Nanobody substitutions against a Nitrosomonadaceae TIR domain-containing protein

Target, the TIR domain-containing protein (possibly one domain of it): MAKTNTVFVSFALKDIKHRDRLLEQLKTQQSTFSFVDMPVKQSWEPDWKKDCRAVVEGCDGVIALVTHHLLRADGQQWELRCGYDSRLPVLLLQGDSEKLPGKLPEVGEREVEAWEWDTISSFLKRL

Starting nanobody, numbered sequentially like the target: QVQLQESGGGLVQPGGSLRLSCAASGSTSSIYMMGWYRQAPGKQRELVAAILSNGFIVYADSVKGRFTISRDNAKNTVYLQMNSLKPEDTAVYYCTALLYDEPGNYWGQGTQVTVSS

Here is the predicted structure of the unmutated complex.
């Protein structure tokens, strides 16, 4: 009947330390959700893109760590595209304290929210 | 450097069952995802099922409820139990693996599954 909800964590490879920090926070605070990611980013490979889409589509929502690295992170851009195409709930979190560039690929006019547990918890409850 | 060896294909009547195996060897500690694709004559290769290193499982809609993917970590082997087989399941089934630290998918040689009267 009830199953464990799964959330895809999207990040640019250069932000892996931020991903590690997020996963530790999620592990400490949330026992009812599973979290997955695609640590190898191969957006130039059609098979990888299919694998990535299948994994994202299998999730119930997406949390993306957004920094300026997204500008050149084709893999993270594909992950976000897959989430939007599947009409999944997507939470965009600012991954560090640096100002973000004006418009980022796959973010557009969407709000990038501060990295705070209340924001993450509220998102997870809406899934 | 991973090698994938498939087995278990064959000829079966509609409604029958088969179990495919894919044994991985080489640098298997880096495997992030293993799974199965299939390709029927004249069709594009399609994902059937995959299992990630953390246990997350994905199935194609066409096989949900009939196929089960599982993993034996001690043997670095992934299985696809295929029940209630239909003629539409006839295809060459390929094992694939994606590694943490190498680009590209690794592929097995393929094993033929034929479902016919």
């Amino acid at each position: 009947m009830a199953k464990t909800n799964t959330v895809f964590v999207s990040f640019a490879l250069k932000d892996i330390k931020h991903r590690d920090r997020l996963l530790e926070q999620l592990k400490t605070q949330q026992s009812t959700f599973s979290f997955v990611d695609m640590p190898v980013k191969q957006s130039w490979e059609p098979d990888w893109k299919k694998d990535c889409r299948a994994v994202v589509e299998g999730c119930d929502g997406v949390i993306a760590l957004v920094t300026h690295h997204l500008l050149r992170a084709d893999g993270q851009q594909w992950e976000l595209r897959c989430g939007y195409d599947s009409r999944l709930p997507v939470l965009l979190l600012q991954g560090d304290s640096e100002k973000l560039p004006g418009k980022l690929p796959e973010v557009g006019e969407r709000e990038v929210e501060a990295w705070e547990w209340d924001t993450i918890s509220s998102f997870l409850k809406r899934l | 450097q991973v090698q994938l060896q498939e087995s278990g294909g064959g000829l079966v009547q509609p409604g029958g069952s088969l179990r495919l195996s894919c044994a991985a060897s080489g640098s298997t500690s880096s495997i992030y995802m293993m799974g199965w694709y299939r390709q029927a004559p004249g069709k594009q290769r399609e994902l059937v099922a995959a299992i990630l290193s953390n246990g997350f499982i994905v199935y194609a809609d066409s096989v949900k409820g009939r196929f089960t993917i599982s993993r034996d970590n001690a043997k670095n082997t992934v299985y696809l139990q295929m029940n209630s087989l239909k003629p539409e399941d006839t295809a060459v089934y390929y094992c694939t693996a994606l590694l943490y630290d190498e680009p590209g998918n690794y592929w097995g040689q393929g094993t033929q599954v034929t479902v016919s009267s």

All structures here are computed, so every binding effect is a prediction rather than a measurement.

1. With P103S in CDR3, the binder's predicted association with the target deteriorates. Neither the start nor the variant settles into a reliable pose, so contacts cannot explain the drop. The start remains the incumbent.

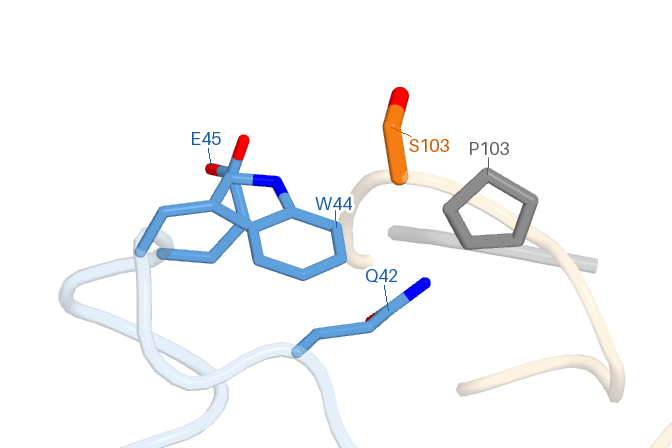
P103S near target Q42, W44 and E45, with the old side chain gray, the new one orange and target residues blue. Here and below, any dashes link polar atoms that lie close in one sampled model; only those that persist from model to model count as bonds in the text.

2. The modeled interaction between the target and the D101P variant benefits greatly. A pose now emerges, although this CDR3 proline makes no lasting target contact. The gain is probably indirect, perhaps from removing a negative charge from the loop. This variant becomes the incumbent.

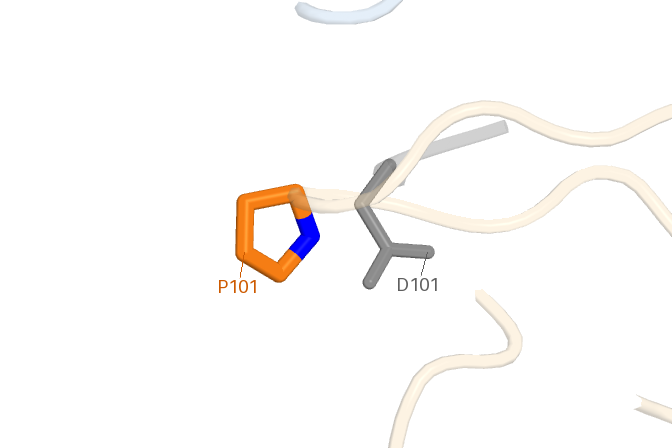
D101P, with no target residue close enough to draw.

3. The Y32F/L98R/N105K variant is predicted to enhance affinity. In CDR3, L98 only grazes the target, whereas R98 forms salt bridges with target E45 and D51 and lies against W48. K105 likewise trades glancing contacts for a salt bridge to target D51. In CDR1, F32 still rests on target P39 but gives up the tyrosine's hydrogen bonds to D37 and its packing on M38. Charge pairing plausibly drives the gain, though no substitution is isolated. All three carry forward.

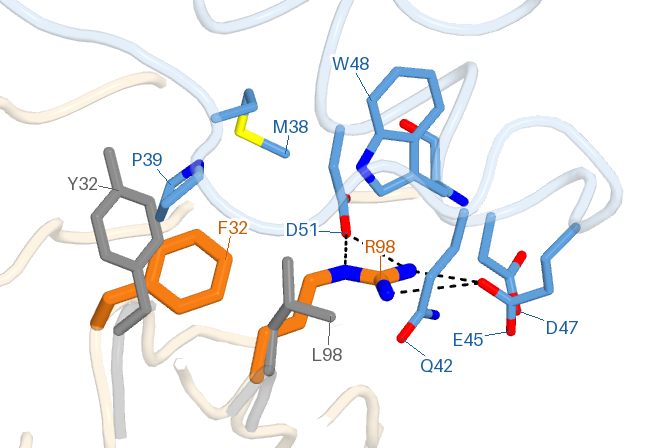
L98R and Y32F with target M38, P39, Q42, E45, D47, W48 and D51.

4. F32V/L52I/R98I leaves the binder's predicted hold much looser than the incumbent's. No dependable pose remains. The substitutions replace the ring on target P39, the CDR2 leucine on target V36 and V55, and the arginine pairing with target E45 and D51. Any could contribute, and the set is dropped.

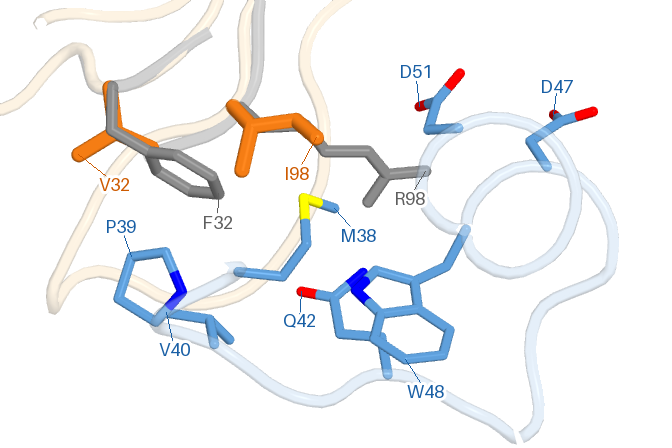
R98I and F32V laid onto the earlier pose, with target M38, P39, V40, Q42, D47, W48 and D51.

5. Should V58A/R98Y/Y100N be adopted, the target is expected to be held far more weakly. The pose shifts. In CDR2, A58 loses the valine's packing against target A54 and V55. Y98 meets target M38 in place of the salt bridges, and N100 leaves target P39 and V40. New contacts elsewhere apparently cannot compensate, so the incumbent stays.

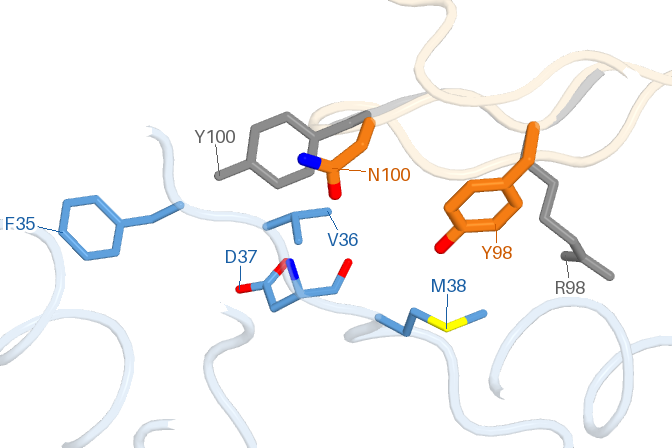
R98Y and Y100N with the old binder laid onto the new pose, beside target F35, V36, D37 and M38.

6. When F32V is modeled alone, the complex is strongly destabilized. The pose again becomes uncertain, suggesting that valine is too short to replace the ring against target P39. This substitution could suffice to explain variant 4, though that does not clear its companions. F32 stays.

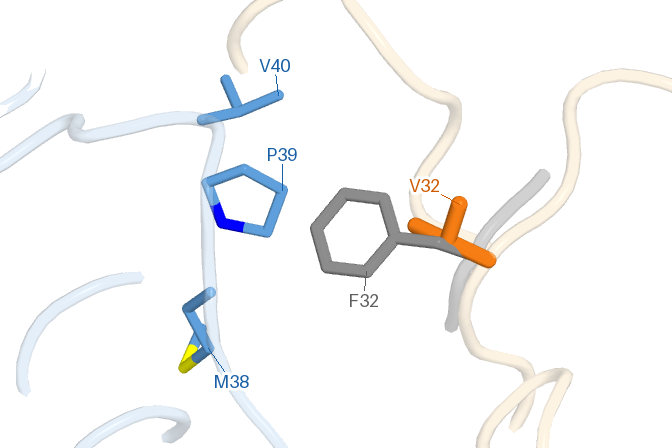
F32V beside target M38, P39 and V40.

7. With F32M/F56M/G104L, the computed association seems to weaken. M32 still reaches target P39. In CDR2, M56 keeps target V36, V55 and G58 but loses T6. L104 lacks the glycine's backbone hydrogen bond to target Q42, although binder P103 picks one up. Flexible methionines may pack less well than rings, but the causes cannot be separated. None is kept.

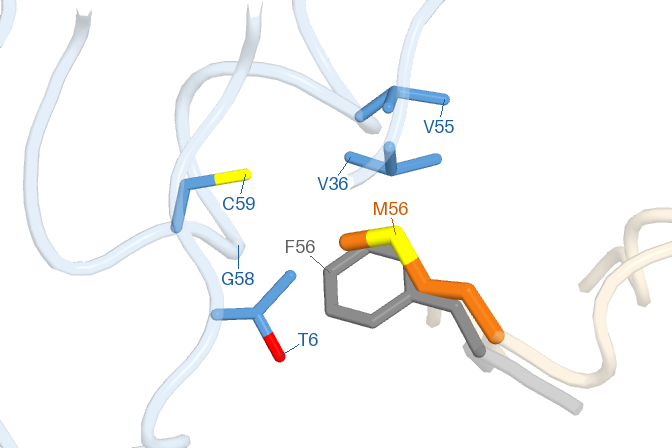
F56M with target T6, V36, V55, G58 and C59.

8. The predicted interaction between the target and the T28I variant benefits. Neither side chain at this CDR1 position touches the target consistently, so the contacts do not explain the gain. T28I joins the incumbent.

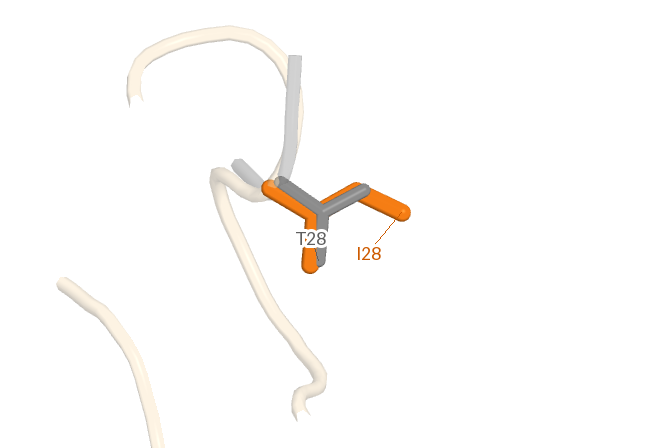
T28I, with no target residue within drawing range.

9. For the modeled complex, Y100R is roughly affinity-neutral. The CDR3 tyrosine lies against target P39 and V40, while arginine only brushes V40. That ring packing therefore seems dispensable, at least with another long side chain in its place. The incumbent keeps Y100.

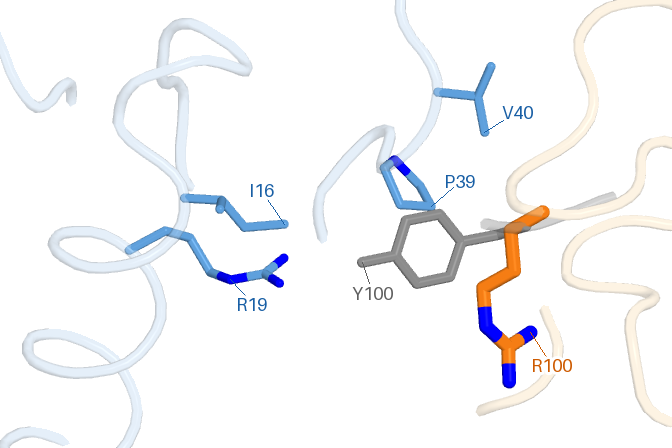
Y100R with target I16, R19, P39 and V40.

10. P101F leaves the predicted hold about as it is. Both residues just skim target V40, and the variant loses some contacts elsewhere, including binder K105's salt bridge to target D47, at no clear cost. Since phenylalanine serves about as well, variant 2 may owe more to losing aspartate than to gaining proline. P101 stays.

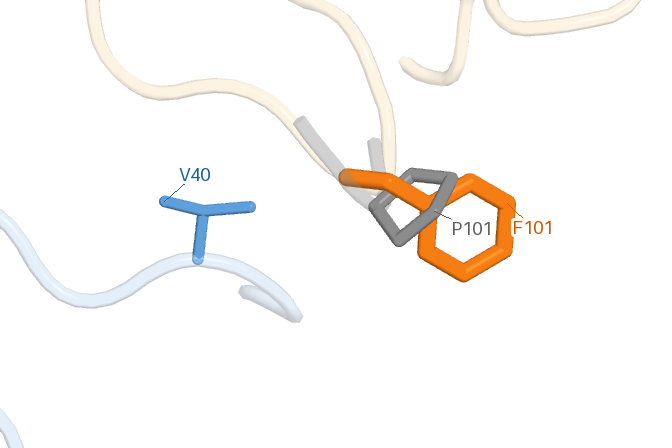
P101F next to target V40.

11. Should F56L be adopted, the target is expected to be held about as tightly. The phenylalanine spans target T6, V36, V55, G58 and C59, whereas leucine sits on T4 and T6. Binder M33 and N54 take up packing on target V55 and V36 respectively, which may offset the losses. The incumbent is unchanged.

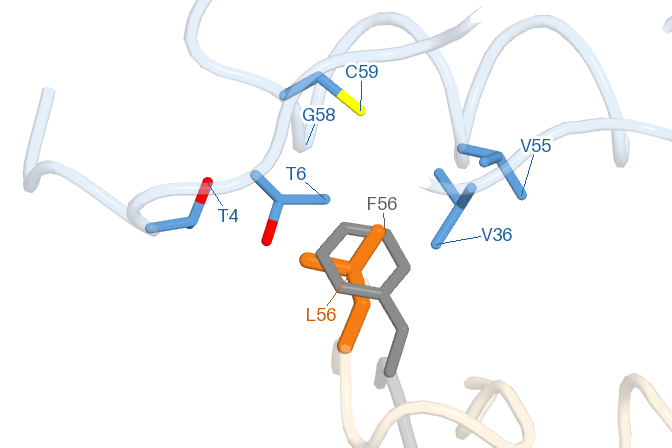
F56L with target T4, T6, V36, V55, G58 and C59.

12. When M34T/F56L/P101F is modeled, the complex is essentially unaffected. Position 34 in CDR1 has no stable target contact either way. L56 rests on target T4 and G58, F101 reaches target P39, and binder Y100 gains a hydrogen bond to target R19. Binder F32, L52 and V58 each lose some packing, so the exchanges seem to cancel. Nothing carries forward.

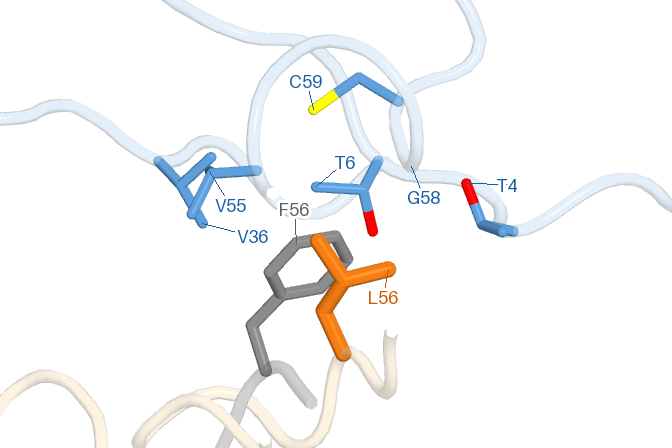
F56L in the triple variant, with target T4, T6, V36, V55, G58 and C59.

13. With L52Q, the predicted association deteriorates sharply. Leucine sits against target V36 and V55, while glutamine gives this up for a hydrogen bond to the backbone of target D37. Binder K105 also loses its salt bridge to target D47. A polar amide appears to be a poor exchange for covering two greasy valines. L52 stays.

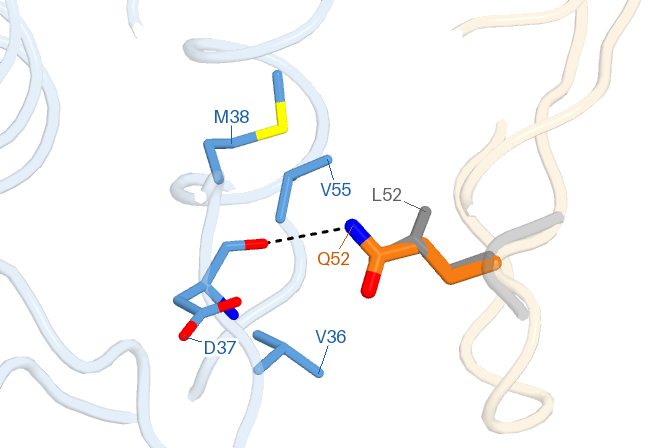
L52Q with target V36, D37, M38 and V55.

14. The computed interaction between the target and the L52A variant suffers badly. Alanine makes no sustained contact, and binder M33 comes off target D51. Being nonpolar is apparently not enough, since the side chain must also reach target V36 and V55. The incumbent stands.

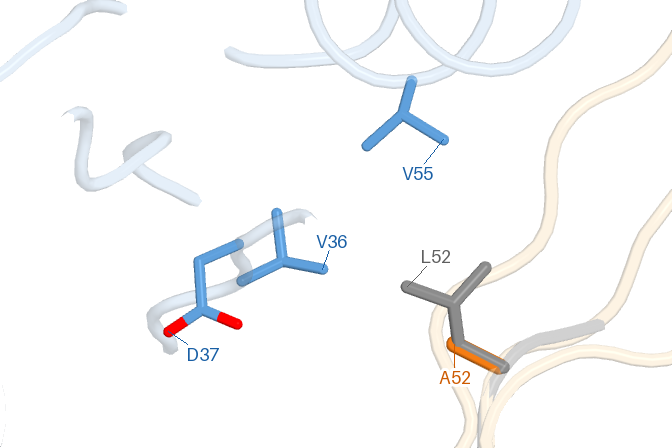
L52A with target V36, D37 and V55.

15. The F56S/L99W/Y100G variant is predicted to reduce affinity severely. No credible pose survives. Two rings that lie against the target give way to tiny residues, while a bulky tryptophan replaces a CDR3 leucine that only grazes target V40. Lost packing or crowding could be responsible, and the set is discarded.

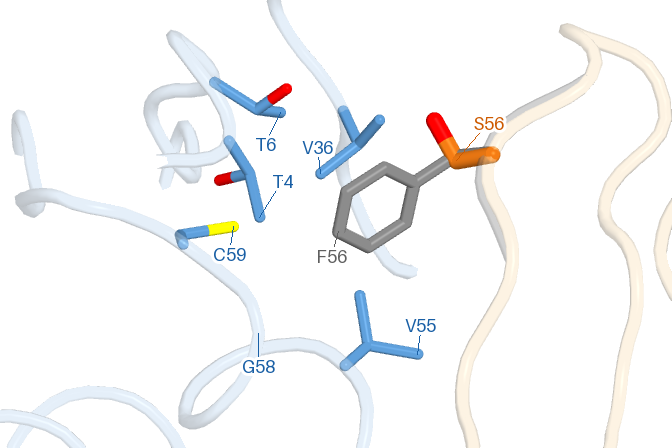
F56S laid onto the earlier pose, with target T4, T6, V36, V55, G58 and C59.

16. L52F leaves the modeled hold far looser than the incumbent's. Phenylalanine retains target V36 and V55 and adds M38, so the contacts alone do not explain the result. Taken with glutamine and alanine, it suggests a site that needs leucine's size and shape as well as its hydrophobicity. L52 is retained.

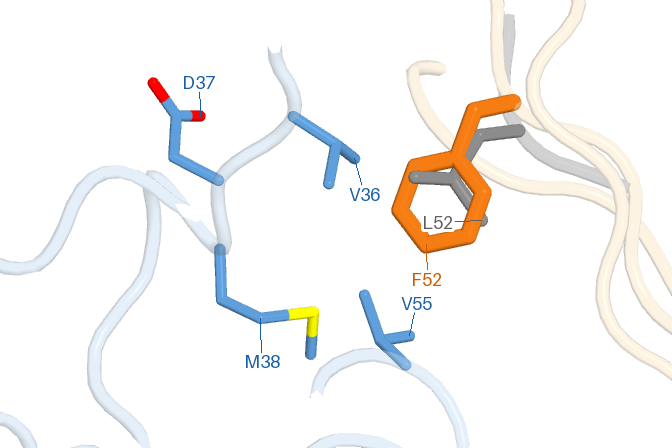
L52F with target V36, D37, M38 and V55.

17. Should R98G be adopted, the target is predicted to be held more weakly. Glycine forfeits the salt bridges to target E45 and D51, the hydrogen bond to Q42 and the packing on W48. Binder Y37 and K105 also lose packing and a salt bridge, respectively, with target D47. This single substitution supports a real role for the arginine in the model, though added loop flexibility may contribute. R98 stays.

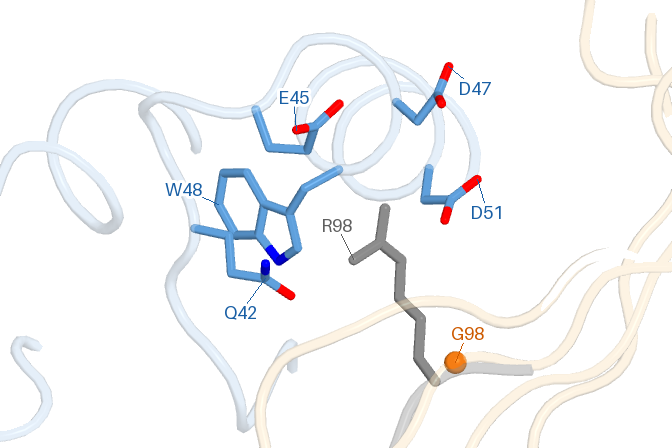
R98G with target Q42, E45, D47, W48 and D51.

18. When N54P/Y100M/P101R is modeled, the complex is destabilized. In CDR2, P54 loses the asparagine's light touch on target F35 and V36. M100 keeps target P39 but not V40, which R101 only skims. Binder L52 and V58 also lose packing, so the proline may distort CDR2, but it is never tested alone. The incumbent is kept.

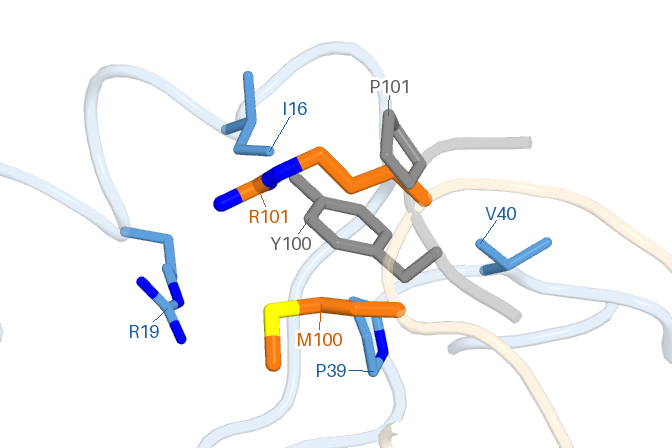
Y100M and P101R with target I16, R19, P39 and V40.

The best design overall is variant 8, carrying T28I/Y32F/L98R/D101P/N105K. It has a confidently modeled interface and is predicted to bind far better than the start.

Final sequence: QVQLQESGGGLVQPGGSLRLSCAASGSISSIFMMGWYRQAPGKQRELVAAILSNGFIVYADSVKGRFTISRDNAKNTVYLQMNSLKPEDTAVYYCTARLYPEPGKYWGQGTQVTVSS

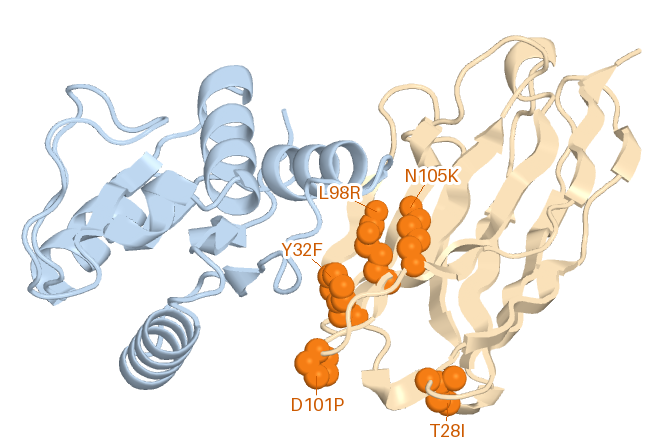
The final complex, with the target pale blue, the binder pale orange and side chains that differ from the start as orange spheres.

The predictions favor a binder that pairs positive charge with the target's acidic E45, D47 and D51 while covering the nearby hydrophobic surface. Binder R98 and K105 supply that charge, with R98 also lying against target W48. The framework helps too: binder R45 forms a salt bridge with target D47, Y37 hydrogen-bonds to D47 and D51, and W107 rests on D47, though none of these three is varied.

On the hydrophobic side, the models favor leucine at binder 52 against target V36 and V55, and a large side chain such as phenylalanine at 32 against target M38 and P39. Binder F56 and V58 extend the packing around target V55, with leucine tolerated at 56. Binder 100 accepts tyrosine or arginine, 101 accepts proline or phenylalanine, and isoleucine at 28 helps for reasons the contacts do not show.

The predictions argue against a smaller, polar or aromatic residue at binder 52, valine at 32, losing the arginine at 98, and aspartate at 101.